# Designing a nanobody against a bacterial Rieske domain protein

This site on a bacterial Rieske domain-containing protein posed a problem of mixed chemistry. Positive and negative side chains lay close together, beside a tryptophan and a proline-rich loop, so a binder residue reaching for one charge could easily meet the other. All structures and outcomes here were computed, and none was confirmed by experiment.

Target: MFPNVLFEPPQTFKIGYPDEFSPNSVDIRFKKEFNAWIVRDDESIFALSTVCTHLGCTPNWLATDSKFKCPCHGSGFRMTGVNFEGPAPRPLERFKIAIAEDGQILVDKTKSYKWEKGEWENKDSFLTV

Starting nanobody: DVQLVESGGGLVQPGGSLRLSCAASGDIFGILFMGWYRQAPGKQRELVATINIKGRTLYADSVKGRFTISRDNAKNTVYLQMNSLRPEDTAVYYCNAGQAVDDDSDYIYWGQGTLVTVSS

The two are predicted to dock like this:
Amino acid sequence: MFPNVLFEPPQTFKIGYPDEFSPNSVDIRFKKEFNAWIVRDDESIFALSTVCTHLGCTPNWLATDSKFKCPCHGSGFRMTGVNFEGPAPRPLERFKIAIAEDGQILVDKTKSYKWEKGEWENKDSFLTV
Amino acid sequence: DVQLVESGGGLVQPGGSLRLSCAASGDIFGILFMGWYRQAPGKQRELVATINIKGRTLYADSVKGRFTISRDNAKNTVYLQMNSLRPEDTAVYYCNAGQAVDDDSDYIYWGQGTLVTVSS
Repeated sequence: MFPNVLFEPPQTFKIGYPDEFSPNSVDIRFKKEFNAWIVRDDESIFALSTVCTHLGCTPNWLATDSKFKCPCHGSGFRMTGVNFEGPAPRPLERFKIAIAEDGQILVDKTKSYKWEKGEWENKDSFLTV
Repeated sequence: DVQLVESGGGLVQPGGSLRLSCAASGDIFGILFMGWYRQAPGKQRELVATINIKGRTLYADSVKGRFTISRDNAKNTVYLQMNSLRPEDTAVYYCNAGQAVDDDSDYIYWGQGTLVTVSS
């Protein structure tokens, strides 16, 4: 019988190369395993936490409506992570994102960046492309 | 605890202006952000404008260029200057604030709301 040690899911993961992400897109491949969305706008790539800032539910990306929509209480977030409808009181958090030595993008969930603290301006919260 | 009290709502004609105020009182240390939300009957509450600890602002697309959020830290008060008002701006306007508890936790406070009616 293994010891009763808390299993922690991987806190860092690689998502591929920057050119694999189309401008103005949301990549949902990492939601289930890593609780993260990868977003590319015209000039940057960033990783959003999938944890709703209201009470911690998991929104869904609704591509037709270009929004994240939380099924619990109806909070809506723009592709940028900015809350725009429903009870969520602040934007989604970002994770640390960087280029690894092999050229792939590395996301590190041990660091998060809150818009309300001015932390989205931190260069670790986005990749310029 | 923090108490938020909105004022400045009222009846105004289309094209008019109003200035909302929200004063924070009580245990006000550590407030990171303040913002304005609105809720029309039968609709969800929506973000109007918010201002963070560094003074950066976010606005709903529907109010950009017409509304301006500002903050007076000495008075612990946030303002919403609403210009070029339209009937679709009719709603109860709520102030909110986030107060840091520690690096990972905030308390969120909401005011009771102030009614803005834009009608000819």

Numbering runs sequentially along each chain and follows no antibody scheme. At the start, the binder's framework lay along the target loop from Asn83 to Pro89, while its CDR loops gathered around the target's Trp115, Glu116 and Lys117. Each trial was made on, and compared with, the best design so far, called the working design.

## Trial 1: p.Lys54Met and p.Asp103Ser

Predicted affinity decreased sharply with these swaps. In the binder, CDR2's Lys54 had only grazed target Lys117 and Gly118, while the backbone of CDR3's Asp103 had hydrogen-bonded to Lys117. The variant could not be placed reliably, and neither swap could be singled out.

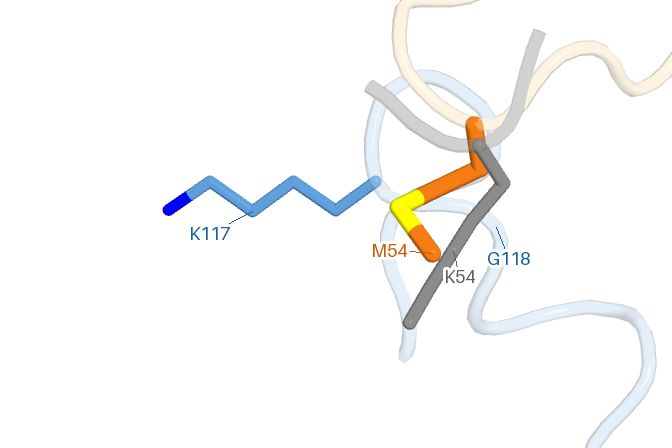
The p.Lys54Met swap near target Lys117 and Gly118, with the old side chain gray, the new one orange and target residues blue. Only one of the repeated predictions is pictured each time, with dashes for its possible hydrogen bonds; the text follows the consensus of the predictions, so the two can differ.

## Trial 2: p.Asp106Glu

This CDR3 swap was predicted to be advantageous. The binder's aspartate had sat near the like charge of target Glu116. Glutamate remained near it, but packed against target Arg90 and Glu116 and formed salt bridges with Arg90 and Lys114. The extra methylene probably brought the carboxylate within reach of those positive groups. The swap entered the working design.

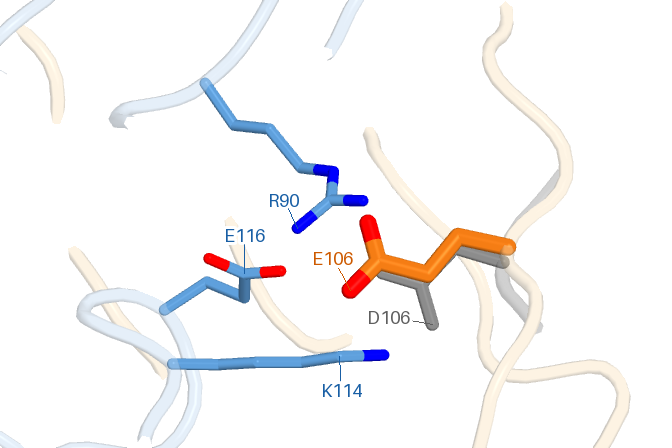
The p.Asp106Glu swap with target Arg90, Lys114 and Glu116.

## Trial 3: p.Asp103Pro

Predicted affinity was far lower. In the working design, binder Asp103 only brushed target Lys114 and Lys117, yet proline left no dependable pose. So little contact did not explain the loss, which may have involved CDR3's shape or charge.

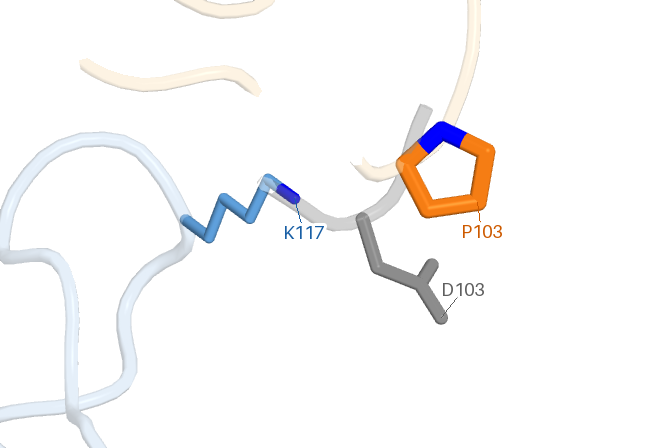
The p.Asp103Pro swap near target Lys117.

## Trial 4: p.Phe33Ala and p.Ser105Asp

Together these swaps increased predicted affinity, and both were kept. In CDR1, binder Phe33 had rested against target Arg90 and Glu116. Alanine still touched Glu116, and its backbone hydrogen-bonded to Arg90. CDR3 position 105 skimmed target Lys114 before and after.

Elsewhere, binder Gln44 gained packing against target Gly86, while binder Glu106 lost its packing and its Lys114 salt bridge. Removing a bulky ring or adding an acid near a lysine might have helped, but the two were not separated.

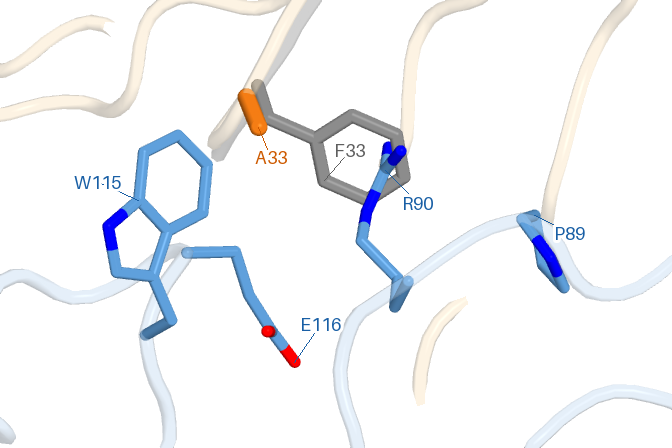
The p.Phe33Ala swap with target Pro89, Arg90, Trp115 and Glu116.

## Trial 5: p.Gly98Pro and p.Asp104Asn

This CDR3 pair was predicted to be tolerated, with no clear gain. Binder Gly98 had scarcely reached target Arg90, whereas proline packed against target Glu116, and binder Glu106 recovered its lost contacts. Asn104, however, lacked the backbone hydrogen bond that Asp104 had made to target Lys114. Gains and losses may have cancelled, and the working design stood.

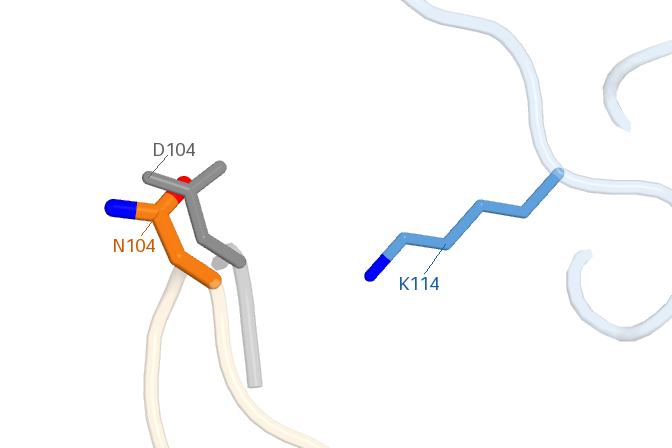
The p.Asp104Asn swap near target Lys114.

## Trial 6: p.Asn52Val and p.Asp102Trp

The pair was predicted to be severely damaging, and no reliable pose emerged. In CDR2, binder Asn52 had hydrogen-bonded to the backbone of target Trp115 and packed against Trp115 and Glu116. CDR3's Asp102 had only grazed target Lys117. Valine's side chain cannot hydrogen-bond, a plausible cause, although the bulky tryptophan could also have contributed.

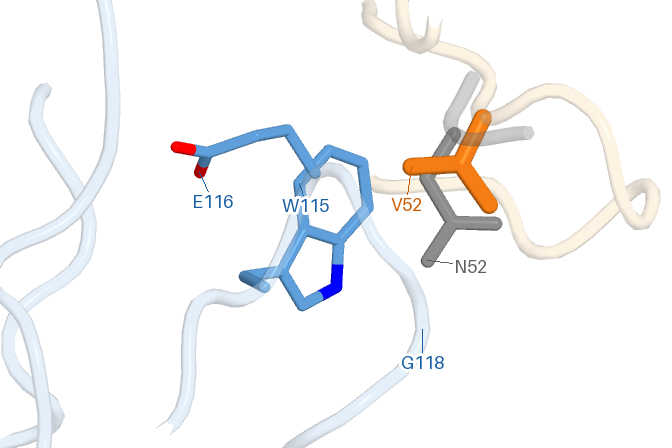
The p.Asn52Val swap, laid onto the earlier design's pose, with target Trp115, Glu116 and Gly118.

## Trial 7: p.Ile108Asp

Predicted affinity decreased steeply. CDR3's Ile108 had packed against target Pro89, whereas aspartate formed a salt bridge with target Lys117 in a shifted pose. Binder Gln44 lost its contacts with target Lys69 and Gly86, and binder Asp104 lost its bond to Lys114. The new ion pair apparently could not replace a nonpolar contact that helped seat the binder.

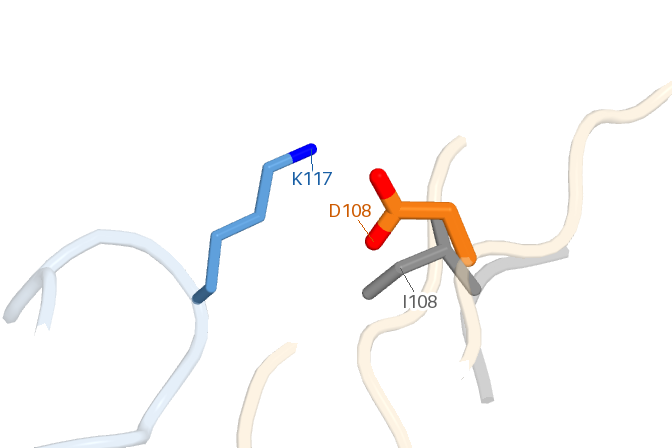
The p.Ile108Asp swap near target Lys117, with the old binder laid onto the new pose.

## Trial 8: p.Thr50Leu and p.Glu106His

These swaps left predicted affinity much lower, with no trustworthy pose. CDR2's Thr50 had packed against target Trp115, and binder Glu106 had paired with target Arg90. Histidine removed the negative charge behind that salt bridge, while leucine added bulk beside the tryptophan. Either could have been responsible.

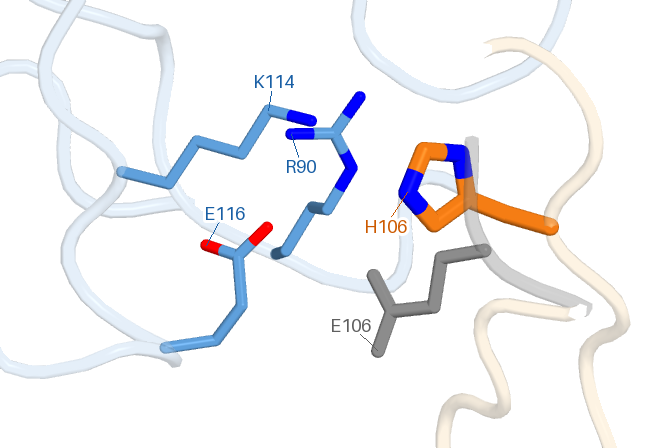
The p.Glu106His swap with target Arg90, Lys114 and Glu116.

## Trial 9: p.Thr50Leu and p.Asn96Thr

A large decrease in predicted affinity followed. Binder Leu50 packed against target Trp115 as threonine had, but CDR3's Thr96 lost the hydrogen bond that Asn96 had made to target Arg90. In the framework, Tyr37 gained a bond to the backbone of target Ala88, and Gln44 lost its bond to target Lys69. Both Leu50 variants fared poorly, casting suspicion on a swap that was never tested alone.

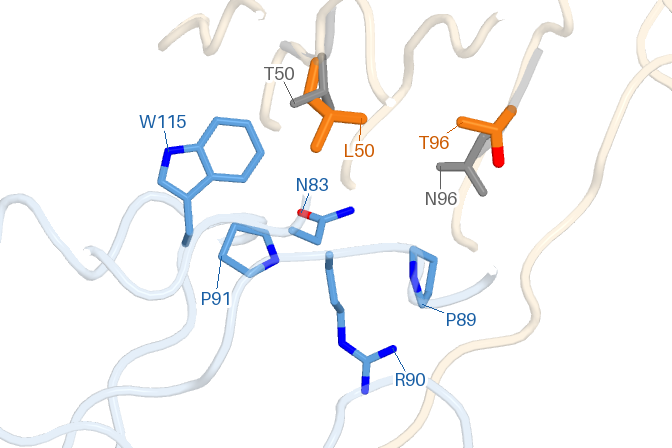
The p.Thr50Leu and p.Asn96Thr swaps with target Asn83, Pro89, Arg90, Pro91 and Trp115.

## Trial 10: p.Asp103Gly

This swap was predicted to be highly damaging. The backbone of binder Asp103 had been hydrogen-bonding to target Lys114 and Lys117, but glycine merely brushed Lys117. Variants with serine, proline and glycine here had all fared much worse, suggesting that aspartate shaped the loop or supplied useful negative charge near the lysines.

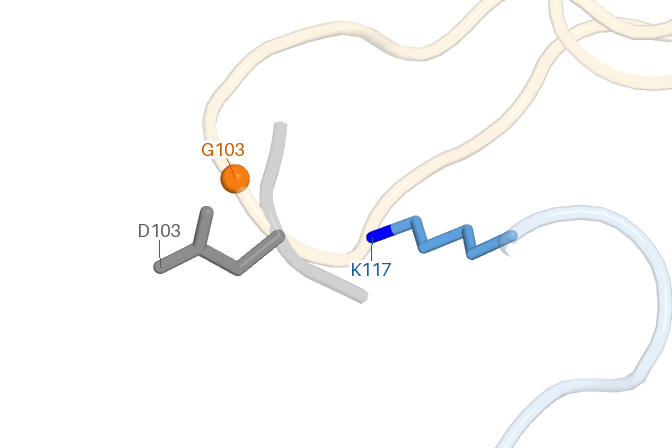
The p.Asp103Gly swap near target Lys117.

## Trial 11: p.Arg56Ser and p.Gly98Ile

Predicted affinity was higher, and both swaps joined the working design. In CDR2, serine replaced Arg56's packing and salt bridge to target Glu121 with a hydrogen bond. In CDR3, Ile98 packed against target Glu116, which glycine had not reached. Binder Glu106 also regained its Lys114 salt bridge and Glu116 packing. Filling space beside Glu116 may have helped, but Pro98 had made similar contacts without a net gain, so the credit remained with the pair.

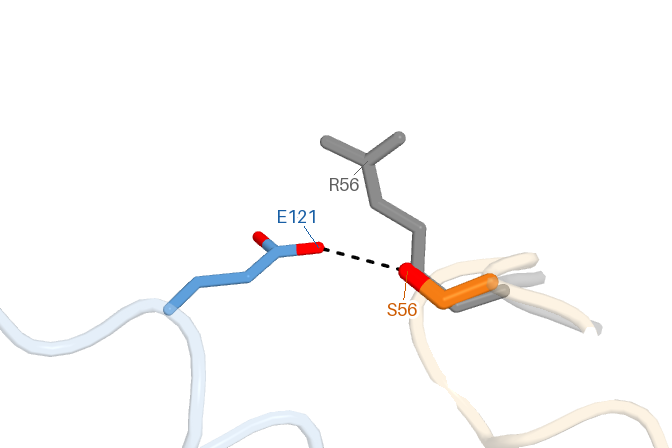
The p.Arg56Ser swap with target Glu121.

## Trial 12: p.Leu58Ala

Shortening this CDR2 side chain decreased predicted affinity. Binder Leu58 had lain against target Val82 and Trp115, both of which alanine hardly reached. The loss probably reflected poorer cover of this hydrophobic patch.

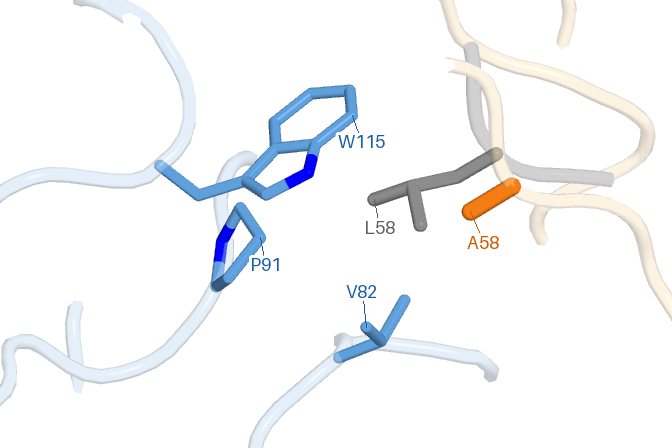
The p.Leu58Ala swap with target Val82, Pro91 and Trp115.

## Trial 13: p.Ile53Leu and p.Leu58Asn

This CDR2 pair was predicted to be damaging. Binder Leu53 kept isoleucine's backbone hydrogen bond with target Glu116 and its packing against Lys117. Asn58 still touched target Val82 and Trp115. With contacts unchanged, chemistry offered the likelier explanation: a polar amide suits that patch poorly, consistent with the alanine result, though Leu53 could not be cleared.

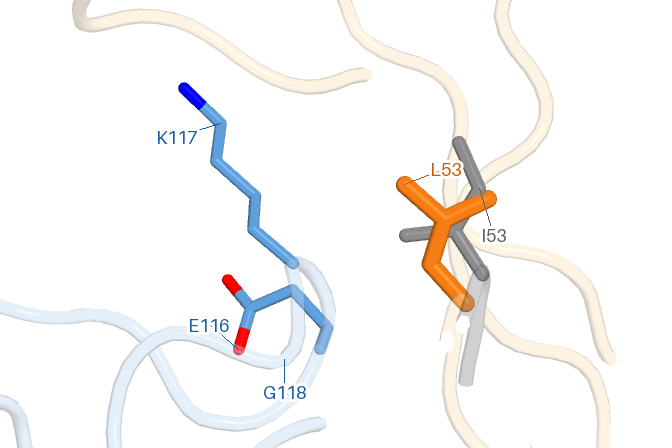
The p.Ile53Leu swap with target Glu116, Lys117 and Gly118.

## Trial 14: p.Ala33Val and p.Asn52Met

Predicted affinity decreased greatly, and the binder's placement became uncertain. Binder Ala33 had packed against target Glu116, and Asn52 had bonded to the backbone of target Trp115. Methionine, like valine earlier, removed the amide that made this bond. That shared loss implicated position 52, although crowding by Val33 remained possible.

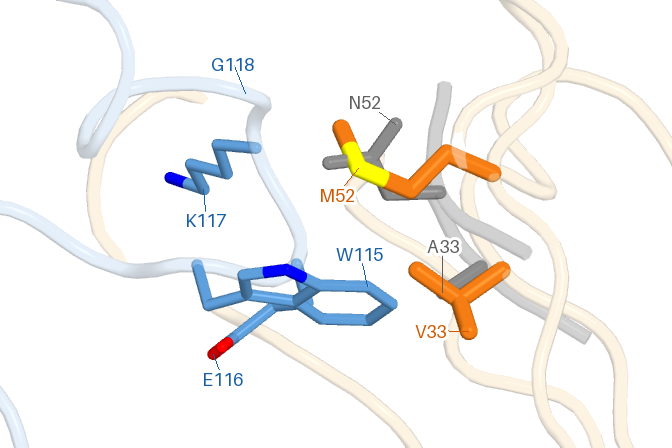
The p.Asn52Met and p.Ala33Val swaps with target Trp115, Glu116, Lys117 and Gly118.

## Trial 15: p.Ile53Tyr and p.Asp104Tyr

Predicted affinity was essentially unchanged, and neither swap was kept. Binder Tyr53 preserved the backbone bond with target Glu116 and the packing against Lys117, while Tyr104 preserved the backbone bond to target Lys114. Because these bonds used the main chain, both positions could apparently accept quite different side chains.

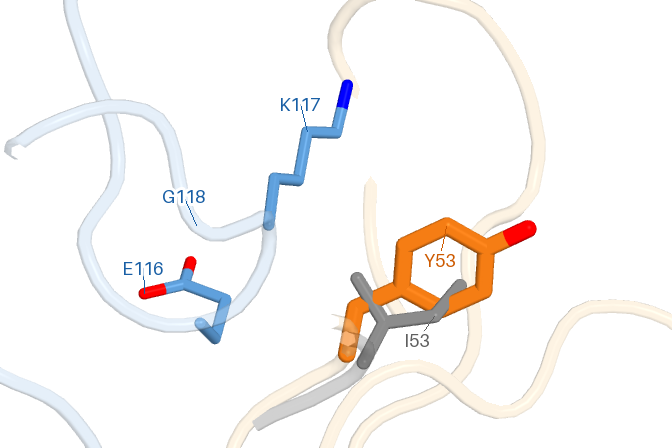
The p.Ile53Tyr swap with target Glu116, Lys117 and Gly118.

## Trial 16: p.Thr57Arg

This CDR2 swap was predicted to be tolerated but brought no benefit, so it was left out. Binder Thr57 had only grazed target Trp115, and arginine found no lasting partner. Binder Ile53 lost its backbone bond with target Glu116 at no evident cost.

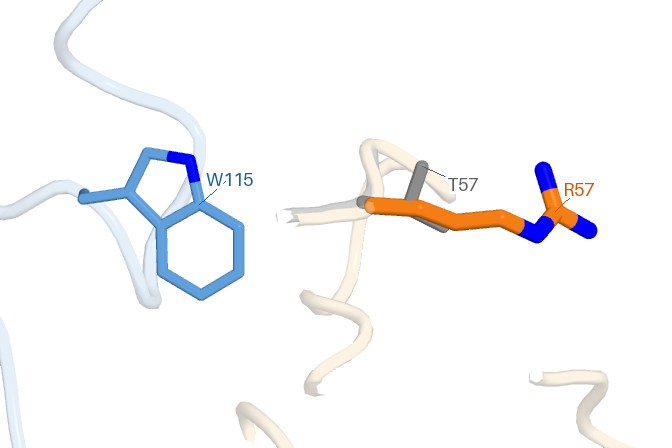
The p.Thr57Arg swap near target Trp115.

## The final design and what the target wanted

The best design came from trial 11 and carried p.Phe33Ala, p.Arg56Ser, p.Gly98Ile, p.Ser105Asp and p.Asp106Glu. Its predicted affinity was far higher than the start's, and its interface was modelled with confidence.

Final nanobody: DVQLVESGGGLVQPGGSLRLSCAASGDIFGILAMGWYRQAPGKQRELVATINIKGSTLYADSVKGRFTISRDNAKNTVYLQMNSLRPEDTAVYYCNAIQAVDDDDEYIYWGQGTLVTVSS

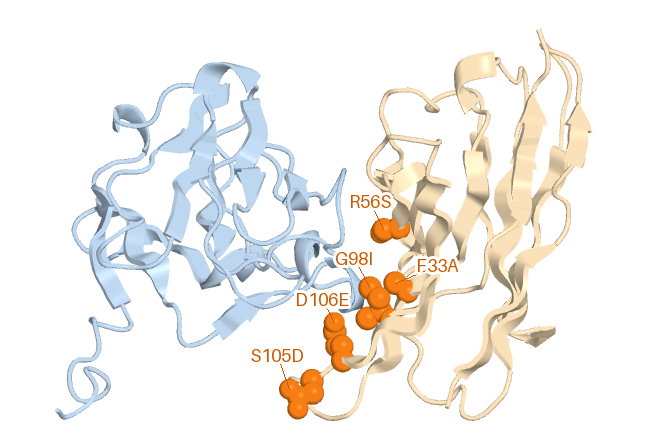
The whole final complex, with the target pale blue, the binder pale orange and side chains that differ from the start as orange spheres.

The predictions favored a binder with glutamate at 106, long enough to reach target Arg90 and Lys114, and aspartate at 103 beside target Lys117. They also favored hydrophobic side chains at binder positions 58, against target Val82 and Trp115, and 108, against target Pro89. Binder Tyr37, Gln44, Arg45 and Leu47 formed the framework contact and were never varied.

Evidence from paired swaps was weaker. It supported keeping binder Thr50 and Asn52 at target Trp115 and Asn96 near Arg90, and adopting Ala33 with Asp105 and Ser56 with Ile98. Binder positions 53, 57 and 104 appeared more permissive.

The predictions argued against replacing the binder's Asp103, shrinking Leu58 or making it polar, putting nonpolar side chains at 52, and trading the packing at 108 for a charge.